# Tuning a nanobody against APE_1980.1

The starting design is a 115-residue nanobody that sits against helices, strand residues and a loop of its target, protein APE_1980.1 from Thermoproteota. All structures and effects on binding here are computed, not measured.

Target sequence: MEEHPRAWIISVGNELLIGRTINTNAAWLGSRLTLLGFEVERVVTVPDRVEDIAEEVGRALGRARVVITTGGLGPTYDDVTLQGVAMALGRGLKLHPGALEMVRRFYSKRGLGLTEDRVKMAMLPDGAEPLENPVGAAPGAVVEARGSLVASLPGVPSEMEAMFEKALRPLLEEIAPPGAVVECGIAVVGVPESSLAPYIKEASRVSPRVYVKSHPQGSEIGKPLVRVRVLARASTLEEARAEALKALEKVRRGVEELGGSISEEDSC

Starting nanobody: QVQLQESGGGLVQAGGSLRLSCAASGSIFSKRVVTWYRQAPGKQREWVATMLPSGRKLYASSVEGRFTLSRDNAKNTVYLQMNSLKPEDTAVYYCNLFDGDKEYWGQGTQVTVSS

Predicted structure:
Amino acid sequence: MEEHPRAWIISVGNELLIGRTINTNAAWLGSRLTLLGFEVERVVTVPDRVEDIAEEVGRALGRARVVITTGGLGPTYDDVTLQGVAMALGRGLKLHPGALEMVRRFYSKRGLGLTEDRVKMAMLPDGAEPLENPVGAAPGAVVEARGSLVASLPGVPSEMEAMFEKALRPLLEEIAPPGAVVECGIAVVGVPESSLAPYIKEASRVSPRVYVKSHPQGSEIGKPLVRVRVLARASTLEEARAEALKALEKVRRGVEELGGSISEEDSC
Amino acid sequence: QVQLQESGGGLVQAGGSLRLSCAASGSIFSKRVVTWYRQAPGKQREWVATMLPSGRKLYASSVEGRFTLSRDNAKNTVYLQMNSLKPEDTAVYYCNLFDGDKEYWGQGTQVTVSS
């Protein structure tokens, strides 16, 4: 098994901790980071407190190649993520003119001006660069320190996703491990997961470069539906597809032997 | 209704000092975000310094330690004290504020630093 550069996701928000908001951002990010070739080592949720944010960012520095925070970038007094990041780095916050222009432009287009609270959103850790927010007001931030790329994204899912795709993904691609990652799968009907298990195990052993997982989609009794997914990595896209297909063939053989059928196929 | 008037620009030798003033009518500086920008010929407008309503002062790294903001609330005026001037500081300097949802700019004052 090859070692992959590690990633940590640090989700900021009291609402996440008390269970009033489901942490969809972490799942979304985990999927994208995995497909880029990073090992998502930890997802950690912290309250809207400077010291707690700083503690977890600090633990990630030098351990993870990529550290992503989500949430806590807005204009209110309890939006403290960048203060926590700056504390972890041993730095202060400083007004970034690029970030200020992003905030100014966002509000100017809406017929609104700058207030002290809106200027706050342009205060970044010293040495950080802003990430443009294509959807909302708050810029993100990115800074390299102690071998870690630390990026802070907003908490609203549409803002976070847009900023990731537009601004952060290109930076991550520059530091991602070489090679290609593919994901494909099949939906199996009429075979319980417990009956598929030996074939899933055999498929996972085809290569150290594949990961095979089954996900039952309801009752194992009656008309079971099991979704089988294969993730494969190789030096080229063609090789990654071949590894994935080899593993899937083991599963297909099992489905046939067990008298099941395949209702859907997500090709590589 | 809101008008900004810059003054205090001029020609100065490198190493010299100037104090720019921005006086406002129709708005109260102590309640507003007030910013100085500058623009050299052929270049984009550059942020120089910002005075927040709280009195907090923020500076671009290129001018920090050399330029100082101050505010006289009785005169409704913001000042930019510019010391240790360099030829690179040559620009038209603009005062900017937001009053409510509207942005206002002064006409600018020329600063020329000769070597």

Numbering is sequential along each chain, not by an antibody scheme. In the binder's CDR1, Val33 rests on target Thr115 and Val119. In CDR2, Leu52, Pro53 and Ser54 gather around target Glu116, while Leu58 and framework Trp47 meet target Leu95. CDR3 lies along the target loop from Gly111 to Leu114. Salt bridges join binder Glu64 to target Lys94 and binder Glu103 to target Arg104.

Each trial mutates the baseline, the best binder so far, and is compared with it.

## The CDR2 flank and CDR3 tip

Q: Give me a call on Phe29→Val with Arg56→Gln: keep, cut, or indifferent?

A: Keep; predicted binding improves, and both join the baseline. Position 29 has no stable target contact before or after. Arg56 grazes target Met123, whereas Gln56 grazes target Glu116 and Lys120. Removing a positive charge near that lysine may help, but such faint contacts explain little, and neither mutation is tested alone.

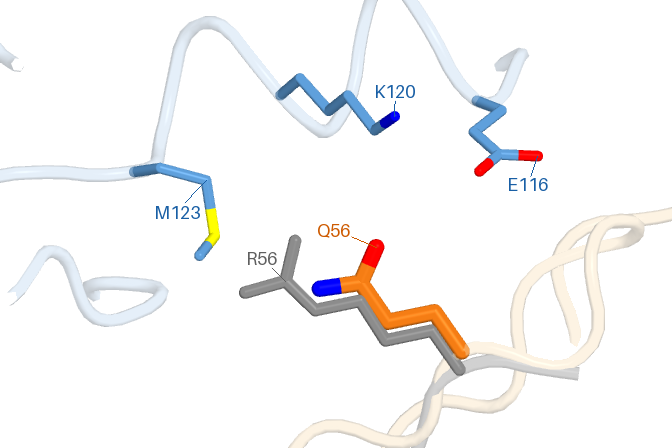
Arg56→Gln near target Glu116, Lys120 and Met123, with the old side chain gray, the new one orange and target residues blue. The close-ups each come from a single predicted structure, whose polar contacts are dashed; a bond that most other predictions lack is treated as absent in the text.

Q: How would binding shift if the binder took on Lys102→Glu?

A: It is predicted to weaken, so Lys102 stays. The mutation reverses a CDR3 charge, but neither residue steadily touches the target, so the contacts leave the loss unexplained.

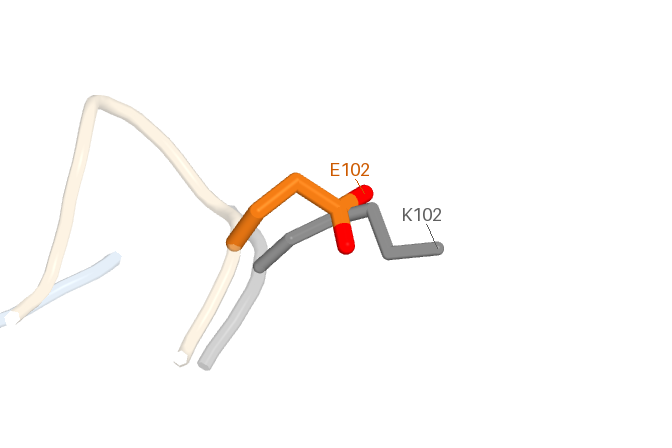
Lys102→Glu, with no target residue close enough to draw.

Q: How would Leu58→Asn with Asp101→Ser change the interaction?

A: It is expected to strengthen, and both carry forward. Polar Asn58 retains target Leu95 but releases Met123; Ser101 retains target Leu112 but releases Gly111. Shrinking contacts do not explain the gain, and either mutation could be responsible.

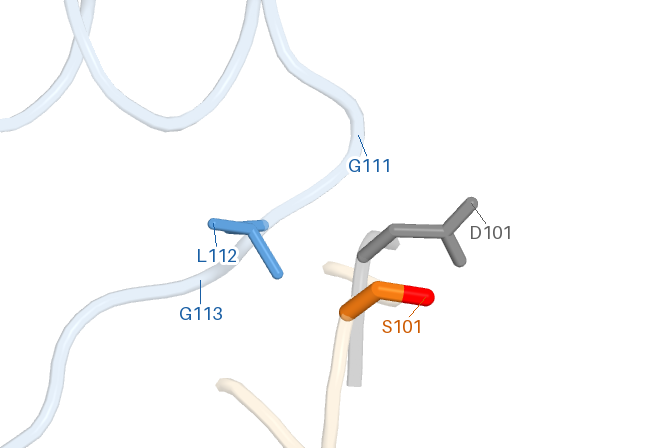
Asp101→Ser beside target Gly111, Leu112 and Gly113.

Q: Keep, cut, or indifferent on Tyr59→Lys with Ser101→Glu?

A: Cut; computed binding worsens sharply. Glu101 rests on target Leu112 as serine does, and position 59 still skims target Lys94, but binder Glu64 loses its salt bridge to that lysine. The new positive charge may disturb the pair, though Glu101 could also contribute.

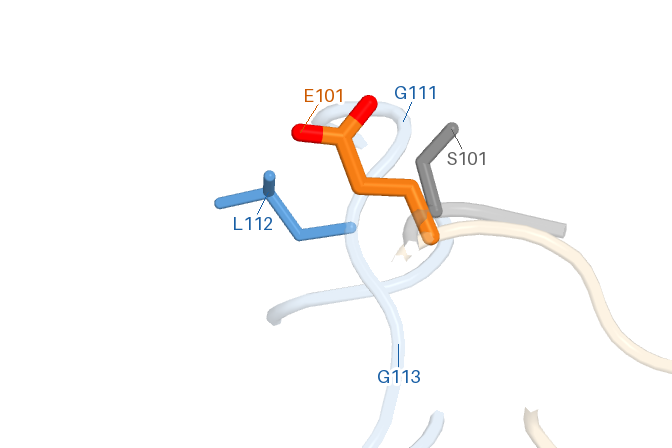
Ser101→Glu beside target Gly111, Leu112 and Gly113.

## CDR3 and the target loop

Q: How would binding shift with Phe98→Ser?

A: It is predicted to strengthen, and Ser98 enters the baseline. Phenylalanine lies against target Arg104, Gly113 and Leu114. Serine keeps the latter two and hydrogen-bonds to the Leu114 backbone. The backbone of binder Gly100 gains hydrogen bonds to target Leu114 and Arg118, and binder Glu103 gains one to target Ser108, although Ser101 eases off target Leu112. Removing the ring plausibly lets CDR3 settle where the two backbones can pair.

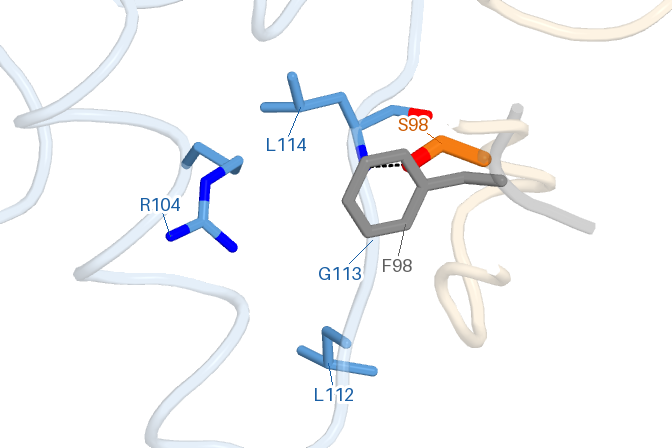
Phe98→Ser among target Arg104, Leu112, Gly113 and Leu114.

Q: How would Lys102→Glu change the interaction on this baseline?

A: Modelled binding stays about the same, and Lys102 remains. Either residue only brushes the target loop. Binder Asp99 gains backbone hydrogen bonds with target Gly113 and Leu114, while Gly100 loses its bond to Leu114, perhaps an even trade. The earlier penalty does not recur, so a mutation's effect can depend on the surrounding design.

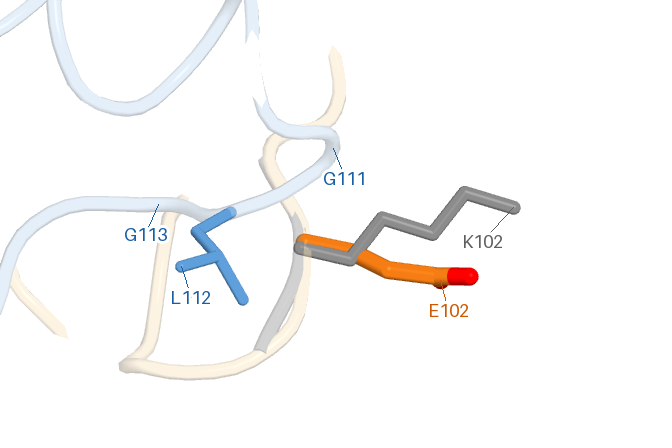
Lys102→Glu beside target Gly111, Leu112 and Gly113.

Q: What is the call on Ser101→Asp with Glu103→Pro?

A: Cut; predicted binding worsens. Asp101 gains a salt bridge to target Arg118 and a backbone hydrogen bond with Gly113. However, Pro103 leans on target Leu112 and Gly113 in place of glutamate's bonds to Arg104 and Ser108. Binder Gly100 loses its backbone pairing, and Ser54 its backbone bond to target Glu116. Proline, rigid and uncharged, may cost more than aspartate adds.

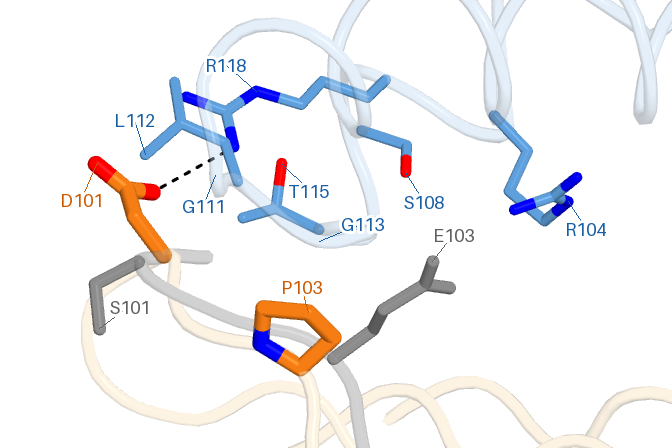
Ser101→Asp and Glu103→Pro near target Arg104, Ser108, Leu112, Gly113 and Arg118.

Q: How would binding shift with Ser101→Asp and Lys102→Glu?

A: No real shift is predicted, so the baseline stands. Both positions remain on the fringe of the target loop. Backbone bonding again moves toward binder Asp99; binder Thr50 picks up target Leu95, and Ser98 loses target Gly113. Asp101 is tolerated here, which casts further suspicion on proline in the previous trial.

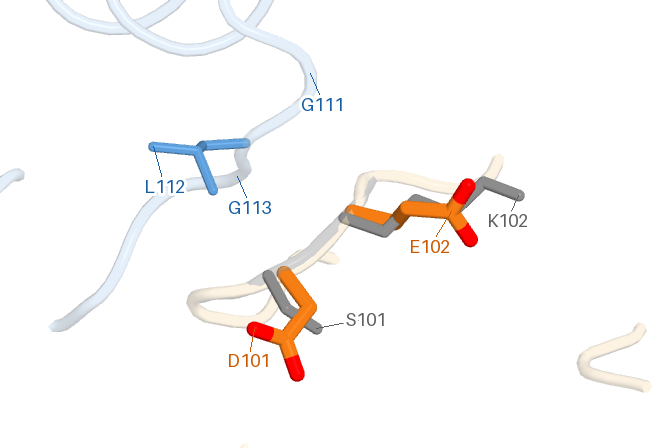
Ser101→Asp and Lys102→Glu beside target Gly111, Leu112 and Gly113.

Q: How would Ser98→Tyr change the interaction?

A: It is expected to weaken greatly, so Ser98 stays. Tyrosine restores phenylalanine's contacts but gives up the hydrogen bond to target Leu114. Binder Ser101 gains a bond to target Gly111, yet Gly100 loses its bond to target Gly113, and Val33 and Trp47 lose contact with target Leu114 and Leu100, respectively. Both aromatics fare worse than serine, suggesting that bulk here hinders a close fit.

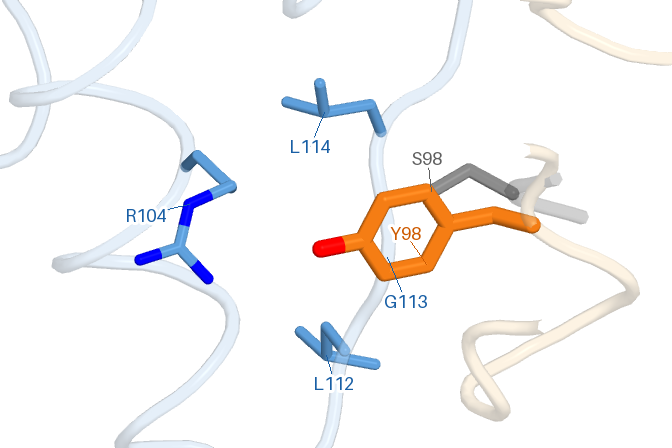
Ser98→Tyr among target Arg104, Leu112, Gly113 and Leu114.

## Around target Glu116 and Val119

Q: Keep, cut, or indifferent on Ser54→Thr with Tyr59→Asn?

A: Cut; modelled binding worsens. Threonine retains a hydroxyl but loses serine's hydrogen bonds to target Glu116, perhaps because its extra methyl alters the fit. Asn59 drops the light contact with target Lys94, and binder Glu64 again loses its salt bridge. Either mutation could explain the decline.

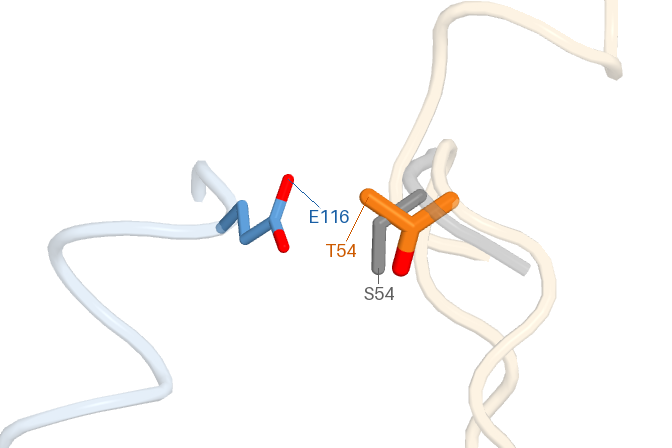
Ser54→Thr beside target Glu116.

Q: How would binding shift if the binder took on Leu52→Arg?

A: It is predicted to weaken greatly, so Leu52 stays. Leucine nestles against target Glu116 and Val119. With arginine, the nanobody docks differently and forms a salt bridge to target Glu144. The long, charged side chain probably suits the original spot poorly, despite the nearby glutamate.

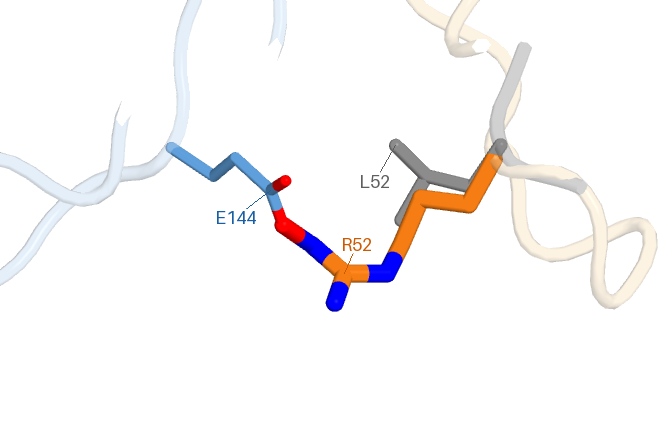
Leu52→Arg near target Glu144, with the old binder laid onto the new pose.

Q: How would Val33→Phe with Asp99→Val change the interaction?

A: Computed binding falls steeply, and neither is kept. In the baseline, Val33 fits against target Leu114, Thr115 and Val119, while Asp99 only grazes Leu114. The variant cannot be placed reliably, so its contacts are unknown. Crowding by phenylalanine is plausible, but Val99 could also disturb CDR3.

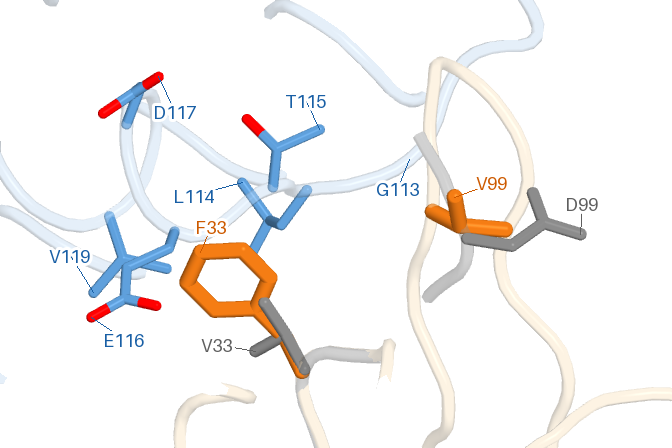
Val33→Phe and Asp99→Val laid onto the earlier pose, near target Leu114, Thr115, Glu116 and Val119.

## The target's Arg104 helix and Leu95 strand

Q: Give me a call on Gln56→Val with Glu103→Leu.

A: Cut; predicted binding is far worse. Val56 gives up only faint contacts. Leu103 meets target Gly113 but cannot replace the salt bridge to Arg104 or the hydrogen bond to Ser108. Both trials that remove Glu103 fare worse, suggesting that its carboxylate matters, though neither isolates it.

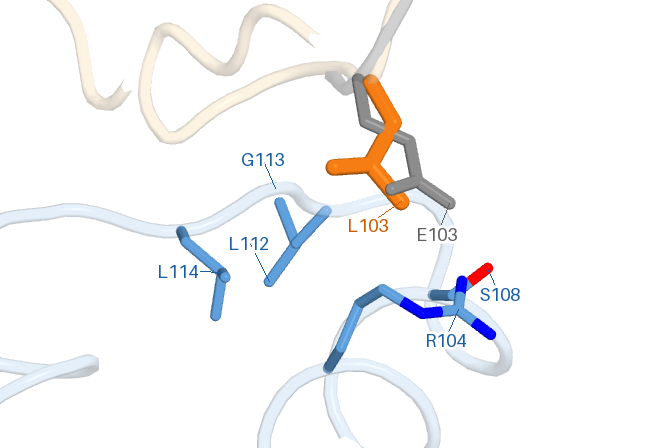
Glu103→Leu near target Arg104, Ser108, Leu112, Gly113 and Leu114.

Q: How would binding shift with Asn58→Ile and Ser101→Thr?

A: It is expected to weaken, so neither carries forward. Ile58 still meets target Leu95, and Thr101 still skims the loop. Elsewhere, binder Val33 loses target Leu114, and Glu64 loses its bridge to target Lys94. The branched side chains may nudge the fit, but their own contacts reveal no cause.

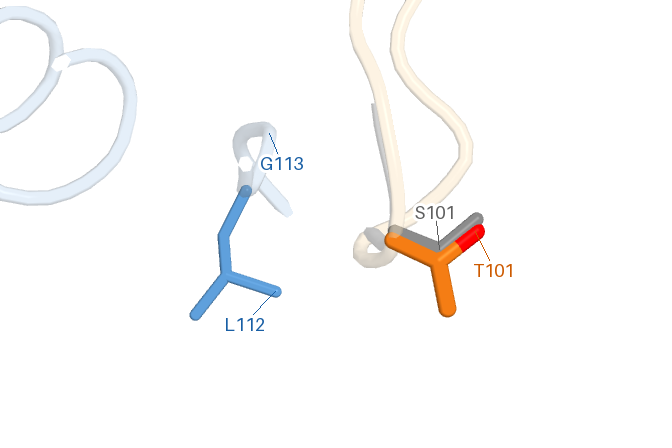
Ser101→Thr beside target Leu112 and Gly113.

## The whole interface

The best design carries Phe29→Val, Arg56→Gln, Leu58→Asn, Phe98→Ser and Asp101→Ser. Its predicted binding is far better than the starting design's, and its interface is modelled with confidence.

Final nanobody: QVQLQESGGGLVQAGGSLRLSCAASGSIVSKRVVTWYRQAPGKQREWVATMLPSGQKNYASSVEGRFTLSRDNAKNTVYLQMNSLKPEDTAVYYCNLSDGSKEYWGQGTQVTVSS

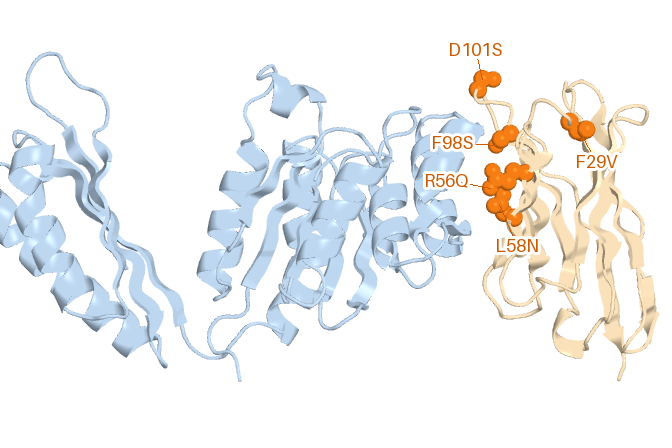
The final complex, with the target pale blue, the binder pale orange and side chains that differ from the start as orange spheres.

The predictions favor a CDR3 that pairs its backbone with target Gly113 and Leu114 through Gly100, supported by small, polar Ser98. They also favor hydrophobic Leu52 against target Glu116 and Val119. Single mutations support both side-chain choices.

Paired mutations point less firmly to compact Val33, to Ser54 for hydrogen bonding with target Glu116, and to acidic Glu103 facing target Arg104 and Ser108. Binder Trp47 covers the target's hydrophobic Leu95, Pro97 and Leu100, though it is never varied. Every trial that loses just the contacts around a retained pose, with the salt bridge from binder Glu64 to target Lys94 among them, fares worse.

The predictions argue against aromatics at binder position 98 and arginine at 52 and, more tentatively, against bulk at 33, nonpolar residues at 103 and replacing Tyr59.